# Antibody Fv mutants against a methyl-accepting chemotaxis protein

The target was a methyl-accepting chemotaxis protein from Lactobacillaceae, possibly a single domain of it.

Target sequence: MKKNLMMVYGQTLSRTIADTEDVQKDLEPYYTKLKTAMDADKLSDLSDADFADIQSEFQDGTDRYLSYNDKLKKLQAPARFMGKHQTLKHAYDTYANACQTMTDSLNVKEHTVDTKKFAQAEADQNEAMDRIIRLIQTIMSTNA

Starting Fv, numbered sequentially along each chain: VH: QVQLQQSDAELVKPGASVKISCKASGYFNHILLIHWVKQKPEQGLEWIGYIILHSGSTKYNEKFKGKATLTADKSSSTAYMQLNSLTSEDSAVYFCKMILSRYWGQGTTLTVSS VL: DIVMTQSQKFMSTSLGNRVSVTCKASQNVLFYVAWFQQKPGQSPKTLIYSVNLRKSGVPDRFTGSGSGTDFTLTINNVQSEDLAEYFCQQYYIAPQTFGGGTKLEIK

Here is the predicted structure of the unmutated complex.
Amino acid sequence: MKKNLMMVYGQTLSRTIADTEDVQKDLEPYYTKLKTAMDADKLSDLSDADFADIQSEFQDGTDRYLSYNDKLKKLQAPARFMGKHQTLKHAYDTYANACQTMTDSLNVKEHTVDTKKFAQAEADQNEAMDRIIRLIQTIMSTNA
Amino acid sequence: QVQLQQSDAELVKPGASVKISCKASGYFNHILLIHWVKQKPEQGLEWIGYIILHSGSTKYNEKFKGKATLTADKSSSTAYMQLNSLTSEDSAVYFCKMILSRYWGQGTTLTVSS
Amino acid sequence: DIVMTQSQKFMSTSLGNRVSVTCKASQNVLFYVAWFQQKPGQSPKTLIYSVNLRKSGVPDRFTGSGSGTDFTLTINNVQSEDLAEYFCQQYYIAPQTFGGGTKLEIK
């Protein structure tokens, strides 16, 4: 009984992190293309299609993160992890919303990026993900 | 598409140090948790530890404290493992891998030979 | 340290058969078990994590089962490309530890 709830909880967390890694992998080429152009001050060298593709993939990735956020909100945690699970839900919500903010920093029409908004969103993502990973390691290595 | 790209094979003398790299292409400002694993030539896999690229936070297998030092450069999405005071017992293939063991680097062969 | 024991170092089978690779933990690891495939000269590839969750892209003929201390990787309808060594791993309690491996040969 307790083992079954702990198993479902642990497996759902493991799948959520694996799925998050898959989104990071899928966004890699689009982020690299954008960031290289941003750092070289060459955003204007990206074609209309390139910029539109980057924004579209960022939005698709964000939507995937938001769906995982909803899954975590609905997930019932075992009693011993209820507090940590609340903190985890909050951290993941912050992460997913920061990913939306980063996506929103792109102006496809003008081929521009609000660089302050982008940088803040990136910092927020990193800070939130650090908390997520630490919580997952604590939950996954805690004796049931 | 996404690959953990490790540095080339190393041939080194006993007593030397070596620094092995593991580059995660792409989305390098998101947190990556990179594990390091040692594989002896015949078999046997040993977990060395992990590093969280963004924060530089680490955890080590006690057996490898003092032998291995894990560092990261988040601007290049690269994790590093430095191995010190090398002996023949350090000759192995070293792998990096992502959290939950989903993606593995291609391996870096270290040969310590006098 | 938790010892992961794969009692069979070598197994032989024929195409289309079903084979089961076993792994025993020296203490309860709940469901924190992964399975890897490694072909000669290659890095390991993850097949299964959390006992029975397949990595995306892994064929459904690979299944994982077990709990606590006893775990099994089952390969149904064995294919020629399944010639490899298979490792289990626990990641419940640090240090993470691996089984010694089981080499599968295809006749």

All structures and changes in binding described here came from prediction, not from experiment.

## CDR-H3 and the neighbouring loops

VH L100S/Y103N, in CDR-H3, was expected to reduce affinity relative to the starting design. VH Leu100 had rested against target Ser14, Ile17 and Met140, while VH Tyr103 had lain against target Lys25 and hydrogen-bonded to Asp22. The mutant could not be placed on the target with confidence, so its contacts were unknown. Smaller, polar side chains may have covered this surface poorly, and the starting design remained the current lead.

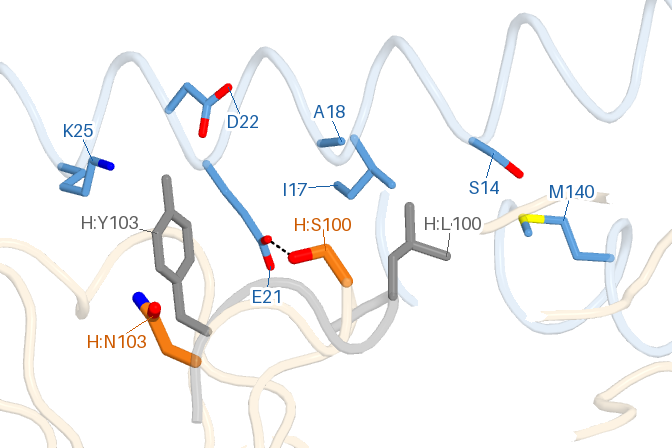
VH L100S/Y103N near target Ser14, Ile17, Asp22, Lys25 and Met140, with old side chains in gray, new ones in orange and target residues in blue. In every panel, a dashed line is a polar contact in that particular model; the text follows the consensus of the predictions, so the two can differ.

Predicted affinity was about unchanged for VH R102K with VL Y91L, and neither was retained. In CDR-H3, VH Arg102 had contacted target Ala18 and formed salt bridges with Glu21 and Asp22, whereas lysine only grazed Glu21. The hydrogen bond from VH Tyr103 to target Asp22 also disappeared. In CDR-L3, leucine made only faint contact with target Met140, against which VL Tyr91 had packed. These losses did not explain the neutral result, although lysine did preserve the positive charge near an acidic patch.

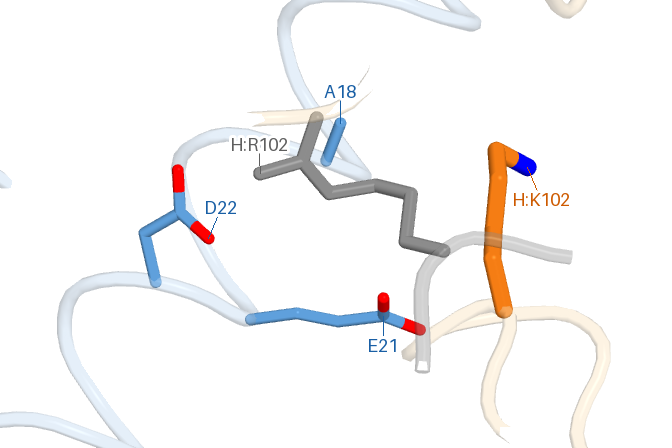
VH R102K beside target Ala18, Glu21 and Asp22.

VH H54R with VL L30Y was predicted to bind better and became the current lead. In CDR-H2, VH His54 had contacted target Asn126. The longer, positively charged arginine kept that contact and reached Asp130 to form a salt bridge. In CDR-L1, VL Leu30 had lacked a stable partner, but tyrosine lay against target Met6. VL Tyr32 also gained a hydrogen bond to the target Ile139 backbone. Either mutation could have accounted for the gain.

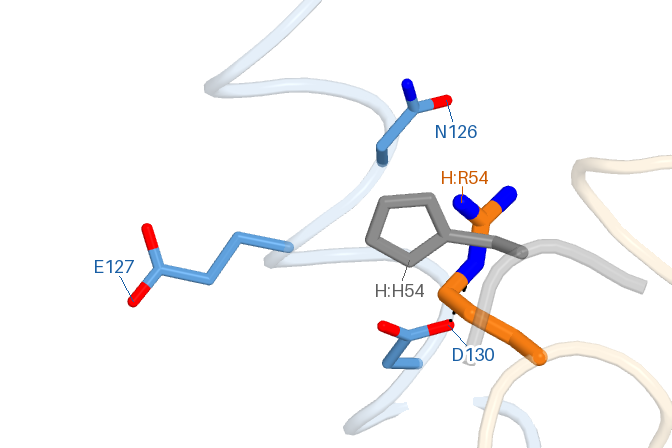
VH H54R beside target Asn126, Glu127 and Asp130.

Combining VH I52Q in CDR-H2 with VL Y91L left predicted affinity much the same, and the current lead stood. Glutamine kept the contact of VH Ile52 with target Ile133 and added a hydrogen bond to Asp130. Leucine at VL 91 gave up packing against target Met140 and merely brushed Ser141 and Thr142. Because VL Y91L was neutral in both pairings, a simple inference was that it mattered little, though offsetting effects remained possible.

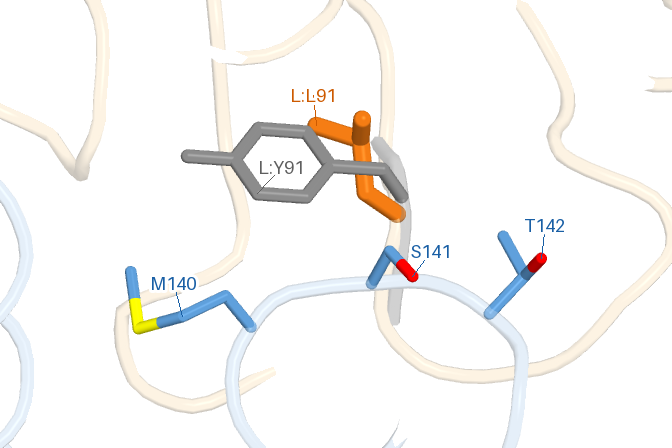
VL Y91L near target Met140, Ser141 and Thr142.

VL N52S/Y91F was expected to enhance affinity and was carried forward. In CDR-L2, serine preserved the hydrogen bond from VL Asn52 to target Gln11 with a shorter side chain. Phenylalanine at VL 91 kept the ring without the hydroxyl, but touched target Met140 and Ser141 only lightly. The mutated sites thus offered no clear explanation. New contacts arose elsewhere, including VL Ile93 with target Asn143 and VH Lys59 with target Ala144.

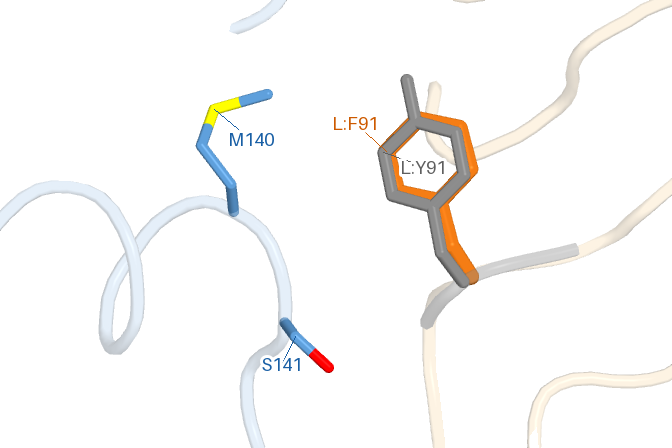
VL Y91F near target Met140 and Ser141.

Predicted affinity was lower for VH R54Y/R102Y, which was set aside. Tyrosine at VH 54 still lay against target Asp130 but could not form the salt bridge. Tyrosine at VH 102 made no lasting contact, losing the arginine's salt bridges to target Glu21 and Asp22 and its hydrogen bond to the Ala18 backbone. Removing positive charge opposite both acidic patches was a plausible cause, though the share of each site was unresolved.

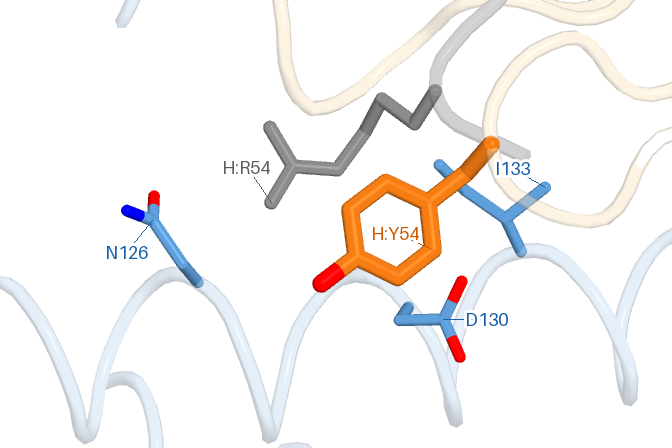
VH R54Y near target Asn126, Asp130 and Ile133.

## CDR-L1, CDR-L3 and CDR-H1

VL F31L/Y92W was expected to be a weaker binder than the current lead and was not kept. In CDR-L1, VL Phe31 had spanned target Met6, Met7, Gly10 and Met140, whereas leucine reached only Met7 and Gly10. The adjacent VL Tyr32 also lost its hold on target Met6 and the Ile139 backbone. In CDR-L3, tryptophan preserved the backbone hydrogen bond of VL Tyr92 to target Thr142 and added packing against Arg80 and Phe81. Poorer coverage of the methionine-rich surface may have outweighed that addition.

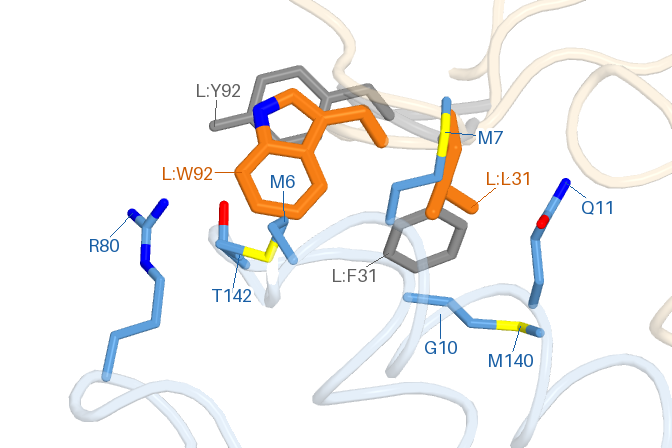
VL F31L/Y92W among target Met6, Met7, Gly10, Arg80, Met140 and Thr142.

VH H30G with VL A94L gave higher predicted affinity and became the current lead. In CDR-L3, VL Ala94 had scarcely reached target Asn143 and Ala144, but the larger leucine settled against Ser141 and formed a backbone hydrogen bond with Thr142. In CDR-H1, glycine gave up the hydrogen bond and packing of VH His30 with target Gln24, while VH Phe28 gained a backbone hydrogen bond to that same residue. Glycine's flexibility may have let the loop reseat, but its effect could not be separated from the leucine's.

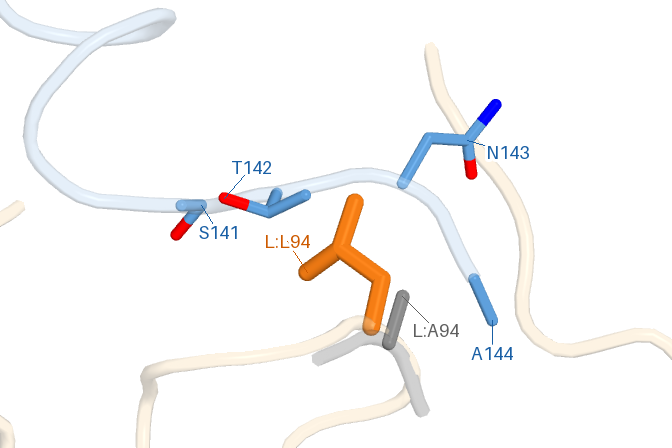
VL A94L beside target Ser141, Thr142, Asn143 and Ala144.

VH Y27L/L32Y, both in CDR-H1, was expected to be a stronger binder and replaced the current lead. Leucine kept the contacts of VH Tyr27 with target Gln24 and Lys25 but lost Glu21. At VH 32, tyrosine only skimmed target Ile133, as leucine had. Any benefit therefore seemed indirect: VH Asn29 now packed against and hydrogen-bonded to target Tyr95, and VH Arg54 gained a hydrogen bond to target Asn126.

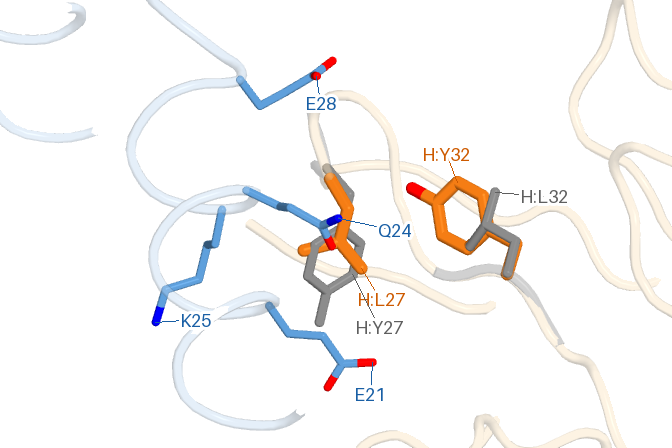
VH Y27L/L32Y, with target Glu21, Gln24, Lys25 and Glu28.

VL Y32G/S52T was predicted to bind about as well as the current lead and was not adopted. Glycine in CDR-L1 removed the packing of VL Tyr32 against target Met6 and Met140 and its hydrogen bond to the Ile139 backbone. Threonine at VL 52 hydrogen-bonded to target Gln11, as serine had. Tolerance of so large a deletion had no evident explanation, though new contacts, such as VH Lys59 hydrogen-bonding to target Asn143, may have compensated.

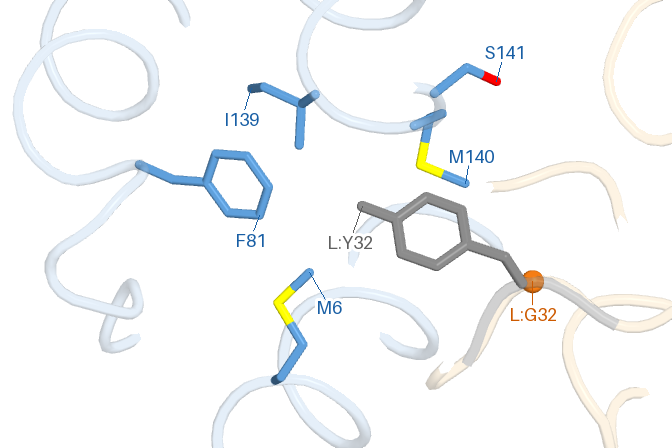
VL Y32G near target Met6, Phe81, Ile139, Met140 and Ser141.

VH L27P with the framework mutation VL Y49P was predicted to bind far worse and was discarded. VH Leu27 had lain against target Gln24 and Lys25, and VL Tyr49 against target Ser14. No reliable bound arrangement emerged for the mutant. Proline restricts the backbone and lacks an amide hydrogen, so it may have distorted CDR-H1, the strand leading into CDR-L2, or both.

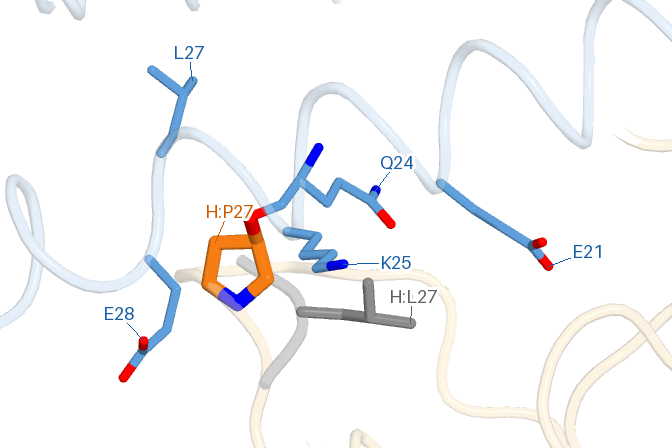
VH L27P near target Glu21, Gln24, Lys25, Leu27 and Glu28.

VH L27D/Y103T was expected to reduce affinity, so the current lead was kept. Aspartate at VH 27 still contacted target Gln24 and Lys25, but brought negative charge near Glu21 and Glu28, which may have been unfavorable. Threonine lost the marginal contacts of VH Tyr103 with target Glu21, Asp22 and Lys25, and VH Val2 no longer packed against target Lys25.

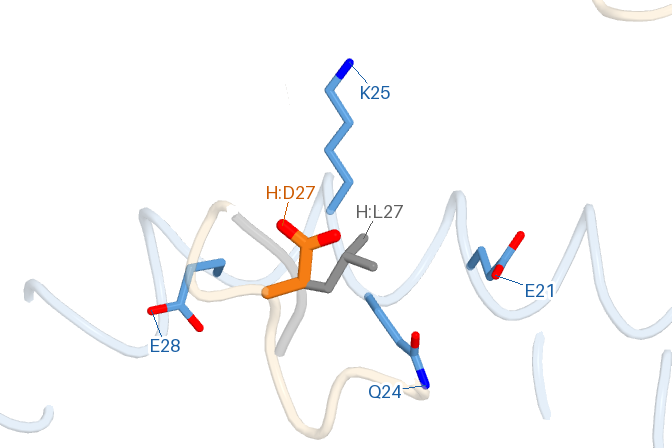
VH L27D near target Glu21, Gln24, Lys25 and Glu28.

## CDR-L2 and its surroundings

Predicted affinity was far lower for VH R102D with VL L53Y, and both were dropped. Aspartate at VH 102 lost the arginine's hold on target Ala18, Glu21 and Asp22. In CDR-L2, VL Leu53 had contacted target Gln11 and Arg15, but tyrosine retained only Arg15. Charge repulsion at VH 102 was the likelier cause, consistent with the neutral lysine mutant and the weaker tyrosine mutant, although none of these mutations was examined alone.

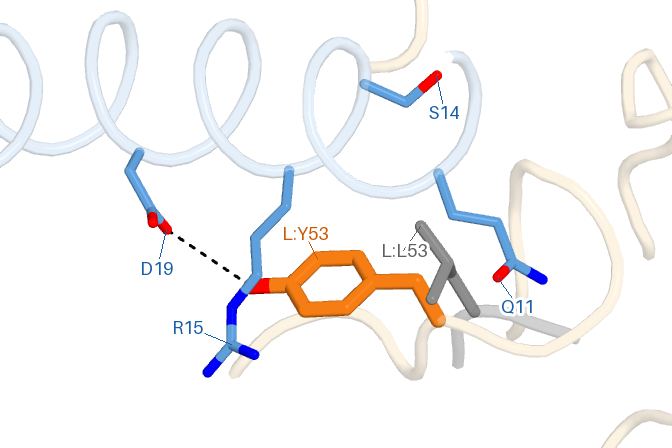
VL L53Y near target Gln11, Ser14, Arg15 and Asp19.

VL Y30F/L53M was expected to leave affinity essentially unchanged and was not carried forward. Phenylalanine at VL 30 kept the packing against target Met6 but lost the tyrosine's hydrogen bond to Arg80, suggesting that this bond was dispensable. Methionine at VL 53, flexible and nonpolar, contacted target Gln11 and Arg15 just as leucine had.

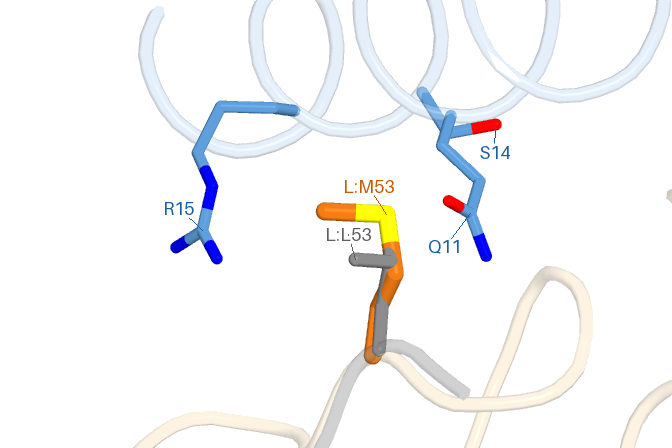
VL L53M beside target Gln11, Ser14 and Arg15.

## The whole interface

The best design carried VH Y27L/H30G/L32Y/H54R and VL L30Y/N52S/Y91F/A94L. It was predicted to bind far better than the starting Fv, with a confidently modelled interface.

Final Fv: VH: QVQLQQSDAELVKPGASVKISCKASGLFNGIYLIHWVKQKPEQGLEWIGYIILRSGSTKYNEKFKGKATLTADKSSSTAYMQLNSLTSEDSAVYFCKMILSRYWGQGTTLTVSS VL: DIVMTQSQKFMSTSLGNRVSVTCKASQNVYFYVAWFQQKPGQSPKTLIYSVSLRKSGVPDRFTGSGSGTDFTLTINNVQSEDLAEYFCQQFYILPQTFGGGTKLEIK

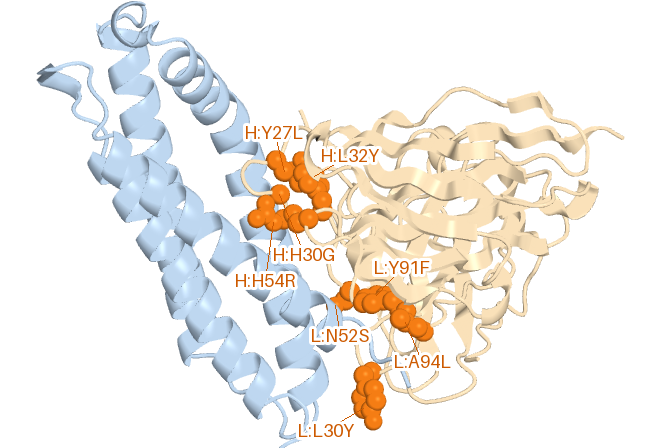
The final complex, with the target in pale blue, the Fv in pale orange and side chains differing from the start as orange spheres.

Because mutations came in pairs, preferences at single positions remained inferences. The predictions favored positive charge opposite the target's acidic patches: arginine at VH 54 for Asp130, and arginine or possibly lysine at VH 102 for Glu21 and Asp22. They favored aromatic rings at VL 30 and 31 over target Met6, Met7 and Met140, and leucine at VH 100 against target Ser14 and Ile17.

Around target Gln24, the favored CDR-H1 combined leucine at VH 27, glycine at VH 30 and tyrosine at VH 32, with VH Phe28 and Asn29 supplying hydrogen bonds. A small hydrogen-bonding residue at VL 52 and leucine or methionine at VL 53 suited target Gln11 and Arg15. In CDR-L3, phenylalanine at VL 91 lay against target Met140, and leucine at VL 94 met the loop at Ser141 and Thr142.

The predictions disfavored mutants that placed aspartate at VH 27 or 102, replaced both arginines with tyrosine, introduced proline at VH 27 and VL 49, or shrank VH Leu100, VH Tyr103 or VL Phe31.